# Substitutions in an antibody Fv against a tautomerase family protein

The target was a tautomerase family protein from Pseudomonadota: MPLARISVPEHLSQEQVRALADAVHEGLVETCKVPADDRFQLISRFQPSAMILNPTFPDVMRTPDASIVEITFLGGRSDDQKRKLYGYVVEKAVAAGFVPDDIMITLTENSPIDWSLGCGRAYDGHSAQ

The site consisted mostly of loops, with a small contribution from helices. The starting Fv was: VH: QVQLQESGPGLVKPSETLSLTCTVSGFSLISHAIHWVRQAPGKGLEWLGVITGKGKTRYNTPFTSRLTISVDTSKNQFSLKLSSVTAADTAVYYCARTDAYTLDHWGQGTLVTVSS VL: EIVLTQSPDFQSVTPKEKVTITCRASQSVVTNLHWYQQKPDQSPKLLIKHASTLMSGIPSRFSGSGSGTDFTLTINSLEAEDAATYYCQQYLDFPLTFGQGTKLEIK

In silico complex, binder last:
């Protein structure tokens, strides 16, 4: 049930954007034990003036293709799983034409109580593990 | 106040190594990269490469075998070395900082002449 | 590598006239096209960023327009101090590239 928000510049091709979205989901499945059917993604395209990203912080060389991946998911993944997730997503994005420095990923971890997947019910954690 | 200043020897003999320094102040090296650009007399601007404050580099393709750009953050200094120089490397050399995918501040430039 | 071609290479102009300089990119740079002014014996100075955003302190007689492959720098009512060489530059993709320059001289 990870929720991913994928923010891209509007000029990226639809094929590149789908490839990045696929890379994020596949990365979560392969590195973070996410079930293959647990795919929830929002994709936003931004006009050039609506994405203001430092080109070099902290030690990168971004281009105007720079994109942001925000993932909210249940806590409990190890640091190693998170590092493998970052590596997997970037490797797949590069195969689709992204520059590695253009993929920024941030994670937010929470608890089952912080999710309501519908009907006003809190998520109990047993059916999706 | 953002400042960049190039310095170097002015004259370099053919086949030797050109060495330049760019001293910077008034901005954070972790947030801005430094580019090197040169201009042969009467000619246009040619991008040489870029370095981040932690030393990540990228060079223009013709220069990958001869160009080294480095940083010493304790001195706020960036350095350029270009090996095996010829008369074609005679130019004014500039350093410039990155901001918002532009080169918003430039040094005054330093002329390097390659002559025996 | 993205090639930028400016036109004209050189123009002799009368003060108070409108001047138009063009830059054509070999492929789309979206709006990642910037204009620099270089006066004789000086370093380049950023005039316009991202095709159309005028830098602080630059006179309003300067303007930029365009997107994709075709870009224009306009000087409305040229002043004598505007005699300089003007360069377009793209920062969409590495290597960074400049146009060959357009030299403006005062008649």
């Amino acid at each position: 049930m990870p929720l991913a928000r994928i923010s891209v510049p509007e000029h990226l091709s639809q094929e590149q954007v789908r490839a990045l979205a696929d890379a994020v989901h596949e990365g979560l499945v392969e590195t973070c034990k996410v079930p293959a059917d647990d795919r929830f993604q929002l994709i936003s395209r931004f006009q050039p003036s609506a994405m203001i990203l430092n080109p070099t912080f902290p030690d990168v060389m971004r281009t105007p293709d720079a994109s942001i991946v925000e993932i909210t998911f249940l806590g409990g993944r190890s640091d190693d799983q998170k590092r493998k997730l970052y590596g997997y997503v970037v490797e797949k994005a590069v195969a689709a034409g992204f520059v590695p420095d253009d993929i920024m990923i941030t994670l937010t971890e929470n608890s089952p109580i912080d999710w309501s997947l519908g009907c006003g019910r809190a998520y109990d954690g047993h059916s999706a593990q | 106040q953002v400042q960049l200043q190039e310095s170097g020897p002015g004259l370099v003999k053919p086949s030797e190594t050109l060495s330049l320094t760019c001293t910077v102040s008034g901005f954070s090296l972790i947030s801005h990269a430094i580019h090197w650009v040169r201009q042969a007399p009467g000619k246009g601007l040619e991008w040489l490469g870029v370095i981040t404050g932690k030393g990540k580099t990228r060079y223009n393709t013709p220069f990958t075998s001869r160009l080294t750009i480095s940083v010493d953050t304790s001195k706020n200094q960036f350095s350029l070395k270009l090996s095996s120089v010829t008369a074609a490397d005679t130019a004014v050399y500039y350093c410039a900082r990155t901001d918002a995918y532009t080169l918003d501040h430039w040094g005054q430039g330093t002329l390097v002449t390659v002559s025996s | 590598e993205i090639v930028l071609t400016q036109s004209p290479d050189f123009q002799s102009v009368t003060p108070k006239e409108k001047v138009t300089i063009t830059c054509r990119a070999s492929q789309s740079v979206v709006t990642n096209l910037h204009w620099y002014q270089q006066k004789p014996d000086q370093s380049p100075k950023l005039l316009i960023k991202h095709a159309s955003t005028l830098m602080s302190g630059i006179p309003s007689r300067f303007s930029g327009s365009g997107s994709g492959t075709d870009f224009t720098l306009t000087i409305n009512s040229l002043e004598a101090e505007d005699a300089a060489t003007y360069y377009c530059q793209q920062y969409l993709d590495f290597p960074l590239t400049f146009g060959q320059g357009t030299k403006l001289e005062i008649k």

Numbering is sequential along each chain. H: and L: mark the heavy and light chains, and unprefixed residues belong to the target. The Fv sat mainly on the target loop from Leu53 to Ala66, also reaching His11 in another loop and Asp101 in a helix.

All structures and outcomes here were computed, and none was tested experimentally. Each step was built on, and compared with, the best design so far, called the template.

## Step 1: H:I30H/H:K56Y/L:F94W

The model suggested that H:I30H/H:K56Y/L:F94W left affinity far lower than before. In the template, H:Ile30 rested on Phe57 and Pro58, H:Lys56 formed a salt bridge with Asp101, and L:Phe94 lay against Met61 and Thr63. The variant could not be placed reliably. Tyrosine lacks lysine's positive charge, but any of the substitutions could have been responsible.

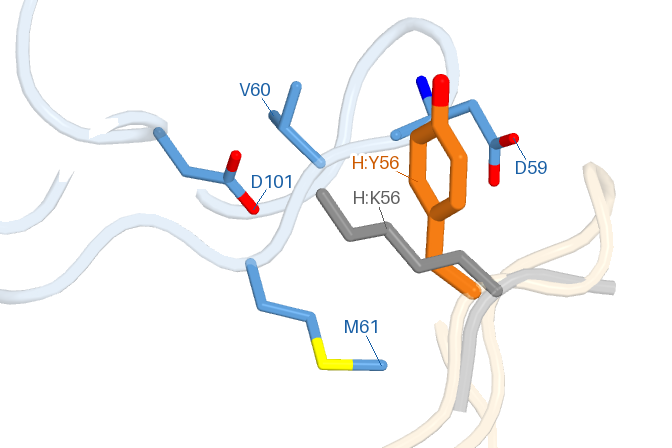
H:K56Y laid onto the template's pose near Asp59, Met61 and Asp101, with the old side chain gray, the new one orange and target residues blue. The close-ups each come from a single predicted structure, whose polar contacts are dashed; some don't hold up in repeat predictions, and the text doesn't count them.

## Step 2: H:R58W

Predicted binding strength for H:R58W was far below the template's. H:Arg58 had packed against Met61, and the tryptophan variant had no dependable pose. A broad, rigid ring may not have fitted where a flexible side chain did.

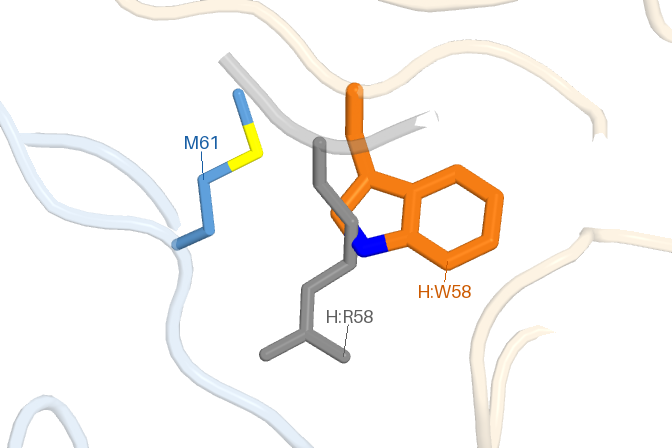
H:R58W beside target Met61.

## Step 3: H:I30T

H:I30T seemed to hurt modelled binding. H:Ile30 had covered Phe57 and Pro58, while the threonine's placement was uncertain. Threonine is also branched, but it is smaller and more polar, which probably made it a poorer partner for those nonpolar rings.

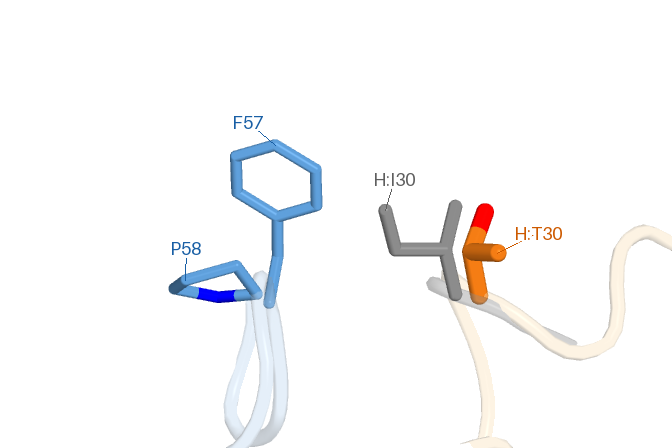
H:I30T with target Phe57 and Pro58.

## Step 4: H:Y101P

Relative to the template, H:Y101P made the Fv a far poorer predicted binder. H:Tyr101, in CDR-H3, had lain across Pro55, Arg62, Thr63 and Pro64 and hydrogen-bonded to the Thr63 backbone. No trustworthy pose emerged with proline, which likely forfeited that packing and bond and may also have distorted the CDR.

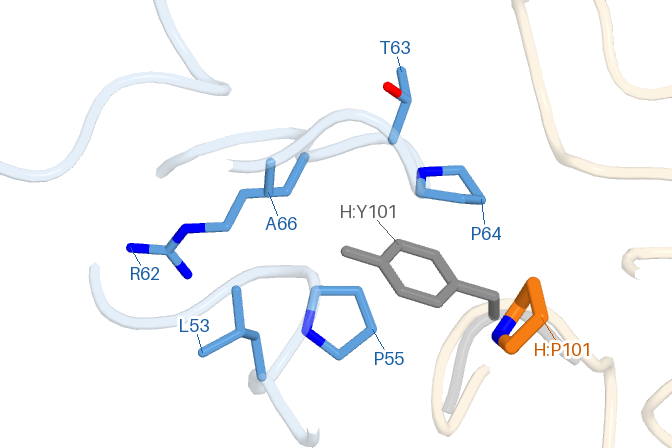
H:Y101P laid onto the template's pose near target Pro55, Arg62, Thr63 and Pro64.

## Step 5: L:L92M

L:L92M was expected to improve binding greatly, and the variant became the template. L:Leu92 had packed only against Pro64, whereas L:Met92 kept that contact and also reached His11. The longer, unbranched side chain plausibly let CDR-L3 span the gap between these target loops while staying nonpolar against the proline.

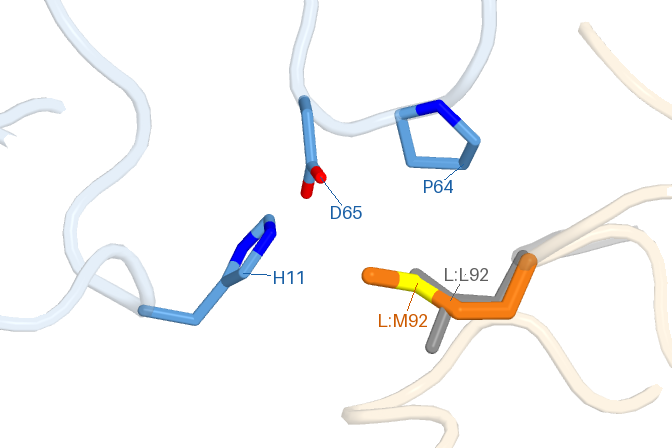
L:L92M with target His11, Pro64 and Asp65.

## Step 6: H:K56R

The model suggested that H:K56R left affinity about where it was, so lysine stayed. Like lysine, arginine lay along Asp59 and Met61 and formed a salt bridge with Asp101. Either long, positively charged side chain apparently served.

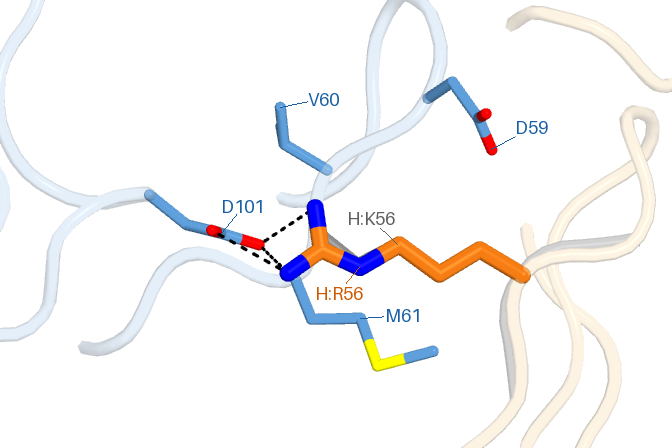
H:K56R near target Asp59, Met61 and Asp101.

## Step 7: H:I30T/H:D99T/H:Y101L

Computed binding strength for H:I30T/H:D99T/H:Y101L fell far below the template's. The new contacts could not be established. H:I30T had already been unfavorable alone, and leucine could not supply the hydrogen bond from the H:Tyr101 side chain to Thr63. H:Asp99 had no consistent target contact, so its share was unclear.

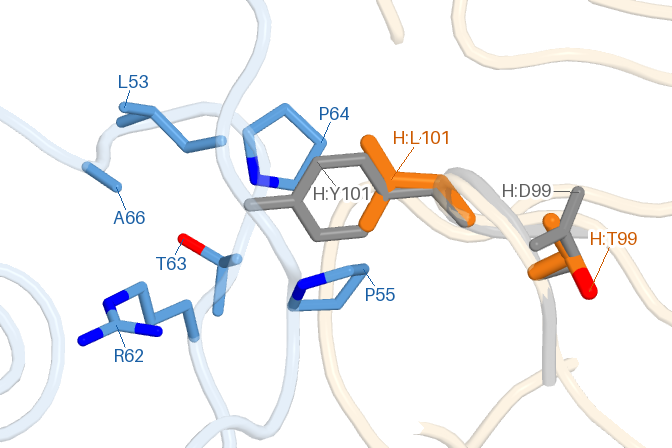
H:Y101L and H:D99T laid onto the template's pose, with target Pro55, Arg62, Thr63 and Pro64.

## Step 8: H:S31G/L:V30A/L:Y91H

H:S31G/L:V30A/L:Y91H seemed to hurt predicted binding badly. H:Gly31 kept the backbone hydrogen bonds to Asn54 and Thr56, and L:Ala30 still met His11. L:Tyr91 had grazed Arg62 and Pro64, while histidine grazed only Pro64. Elsewhere, H:Ala33 lost its packing on Thr56 and H:Thr98 its packing on Pro55. This suggested a looser fit, attributable to no single substitution.

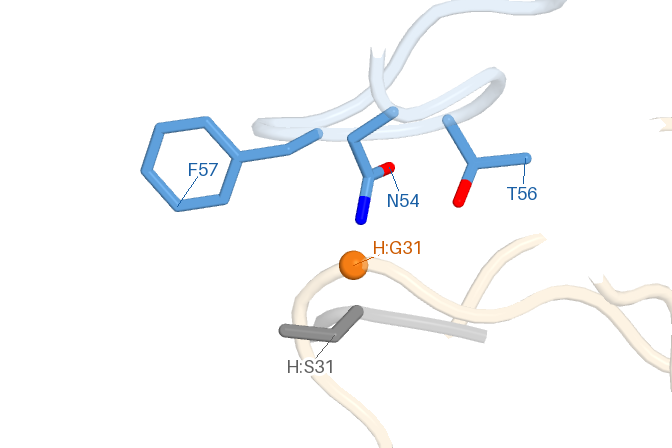
H:S31G with target Asn54, Thr56 and Phe57.

## Step 9: H:G55I

Compared with the template, H:G55I gave a much poorer binder in the model. Both residues only brushed Asp59, so the contacts did not explain the drop. Glycine allows backbone angles that isoleucine disfavors, and CDR-H2 may have needed them.

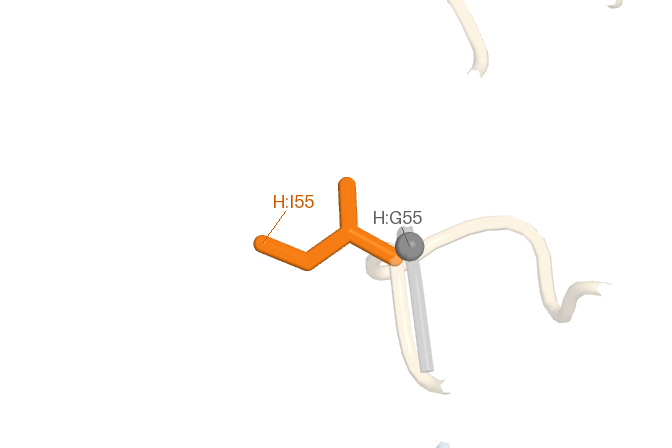
H:G55I, with no target residue close enough to be drawn.

## Step 10: H:T52N/H:K54R/L:V30S

H:T52N/H:K54R/L:V30S was expected to weaken binding sharply. H:Thr52 had hydrogen-bonded to Asp59 and touched Met61, H:Lys54 had leaned on Asp59, and L:Val30 on His11. The variant's pose was unresolved. Altered geometry around Asp59 and reduced nonpolar contact with His11 were both possible causes.

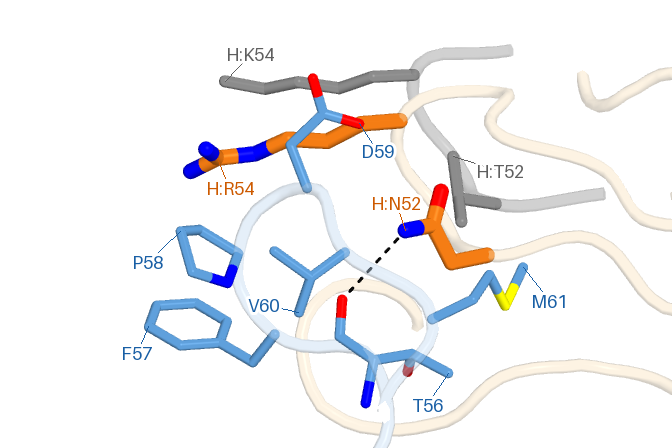
H:T52N and H:K54R with the target loop from Thr56 to Met61.

## Step 11: H:H32L/H:G55H/L:F94H

The model put affinity far lower after H:H32L/H:G55H/L:F94H. H:His32 had only skimmed Thr56, and H:Gly55 Asp59, while L:Phe94 had packed against Met61 and Thr63. No convincing pose resulted. Losing the glycine again may have mattered, as may a more polar ring beside Met61.

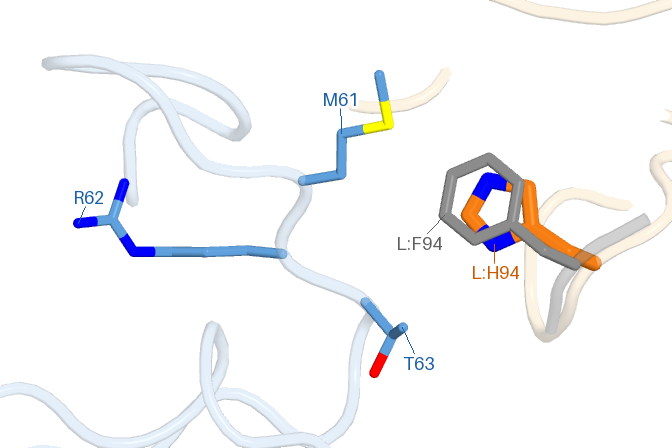
L:F94H with target Met61, Arg62 and Thr63.

## Step 12: H:I30V/H:T57I/H:Y101P

Predicted binding for H:I30V/H:T57I/H:Y101P was far weaker than for the template. The complex was too uncertain to read. H:Y101P had been very unfavorable alone and could have accounted for this, hiding any effect of shortening H:Ile30 beside Phe57 and Pro58 or replacing H:Thr57, which had scarcely reached Met61.

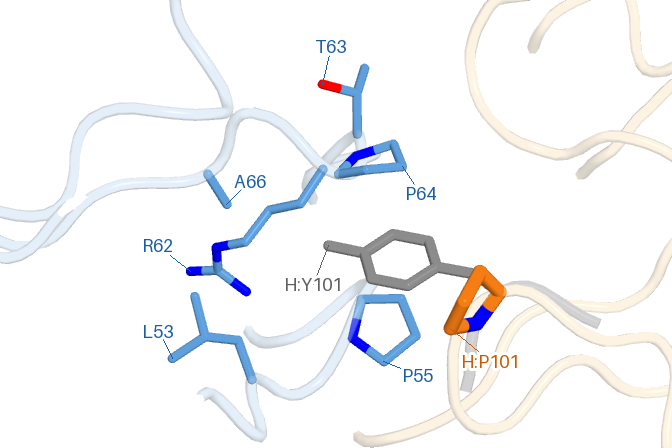
H:Y101P with target Pro55, Arg62, Thr63 and Pro64.

## Step 13: H:S31H

H:S31H seemed to help modelled binding and joined L:L92M in the template. H:Ser31 had made backbone hydrogen bonds to Asn54 and Thr56. Histidine kept only the former but added packing against Asn54 and Phe57. Nearby, H:Thr52 gained packing on Thr56 as H:Ala33 lost it. The ring probably covered surface that serine was too small to reach.

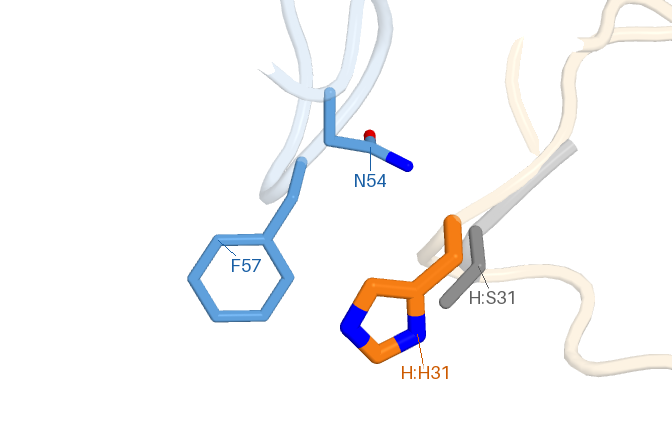
H:S31H beside target Asn54 and Phe57.

## Step 14: H:A100D/L:Y91F/L:D93S

Relative to the template, H:A100D/L:Y91F/L:D93S made a better predicted binder, and all three substitutions were carried forward. The contacts offered no explanation. Like their predecessors, H:Asp100 only grazed Pro55, L:Phe91 grazed Arg62 and Pro64, and L:Ser93 had no lasting contact. Charge distribution or loop shape may have changed, but no substitution could be credited individually.

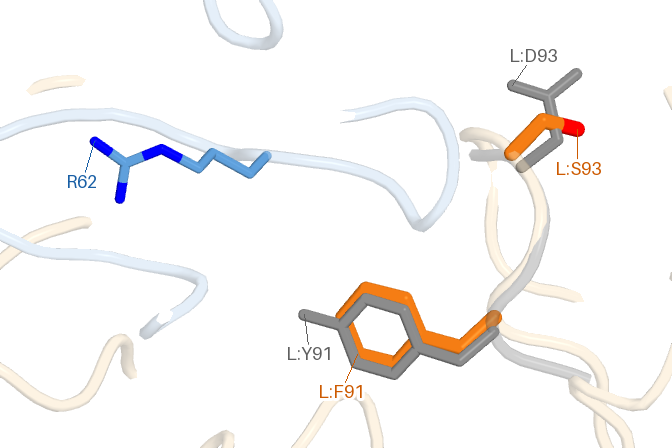
L:Y91F and L:D93S with target Arg62.

## Step 15: H:H32T

H:H32T was expected to weaken binding. Where histidine had hardly met Thr56, H:Thr32 formed a backbone hydrogen bond to it, as did H:His31. However, H:Ala33 lost its own backbone bond to Thr56, H:Thr52 its packing there, and H:His31 its packing on Asn54. The new bonds apparently did not repay those losses.

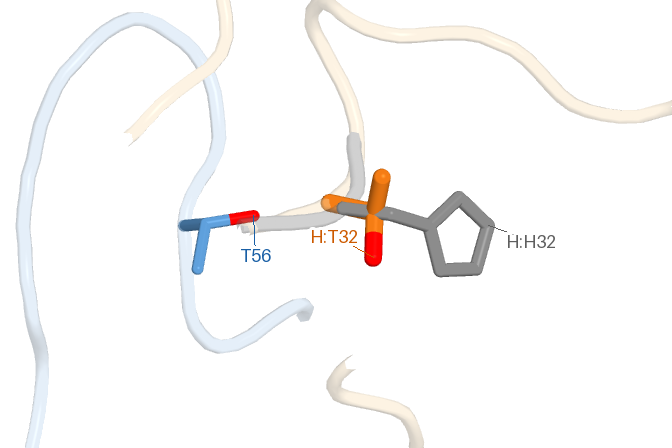
H:H32T beside target Thr56.

## Step 16: H:K56I

The model suggested that H:K56I left affinity far lower than before. Isoleucine still touched Met61 but lost the Asp59 packing and the Asp101 salt bridge. Since arginine had been tolerated, reach and positive charge were probably what this position needed.

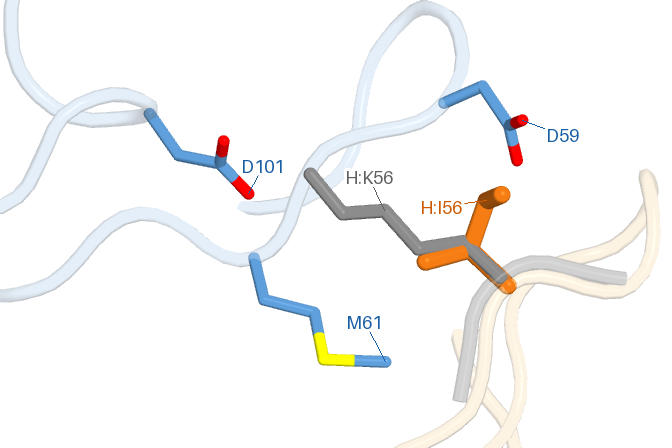
H:K56I with target Asp59, Met61 and Asp101.

## Step 17: H:H32T/H:T98F/L:F91H

Computed binding strength for H:H32T/H:T98F/L:F91H was far below the template's. H:Phe98 kept threonine's contact with Pro55 and added Thr56, H:Thr32 merely brushed Thr56, and L:His91 lost the faint Arg62 contact. Meanwhile, H:Ile30 came off Phe57, and H:His31 exchanged its bond and packing with Asn54 for a backbone bond to Thr56. The bulky phenylalanine may have displaced CDR-H1, although H:H32T had also been unfavorable alone.

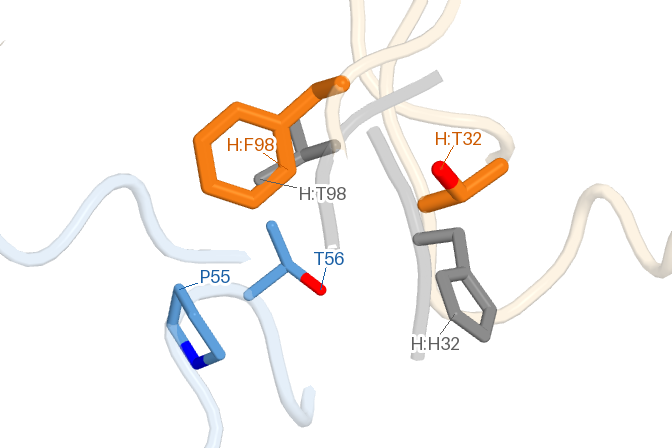
H:T98F and H:H32T with target Pro55 and Thr56.

## What the target wanted from a binder

The best design came from step 14 and was predicted to bind far better than the start. It carried H:S31H/H:A100D/L:Y91F/L:L92M/L:D93S: VH: QVQLQESGPGLVKPSETLSLTCTVSGFSLIHHAIHWVRQAPGKGLEWLGVITGKGKTRYNTPFTSRLTISVDTSKNQFSLKLSSVTAADTAVYYCARTDDYTLDHWGQGTLVTVSS VL: EIVLTQSPDFQSVTPKEKVTITCRASQSVVTNLHWYQQKPDQSPKLLIKHASTLMSGIPSRFSGSGSGTDFTLTINSLEAEDAATYYCQQFMSFPLTFGQGTKLEIK

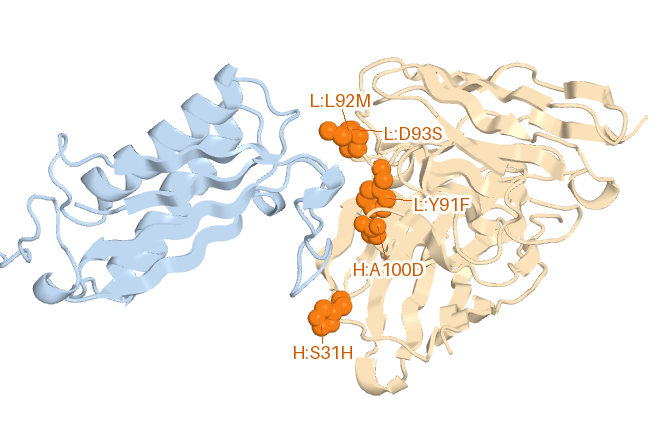
The whole final complex, with the target pale blue, the binder pale orange and side chains that differ from the start as orange spheres.

The predictions favored broad coverage of the target's main loop. That meant nonpolar H:Ile30 against Phe57, a histidine ring at H:31 against Asn54 and Phe57, and tyrosine at H:101 to pack on Pro55 and Pro64 and bond to the Thr63 backbone. Beyond that loop, they favored flexible methionine at L:92, reaching His11, and lysine or arginine at H:56, pairing with Asp101. The best design also kept H:Thr52 bonded to Asp59, with H:Val50, H:Arg58 and L:Phe94 around Met61.

Single substitutions argued against threonine at H:30 or H:32, isoleucine at H:55 or H:56, tryptophan at H:58 and proline at H:101. Histidine at L:91 appeared only in poorly ranked combinations, so the case against it was less certain. A new contact did not guarantee better predicted binding, particularly when neighboring residues lost their hold on the target between Asn54 and Phe57.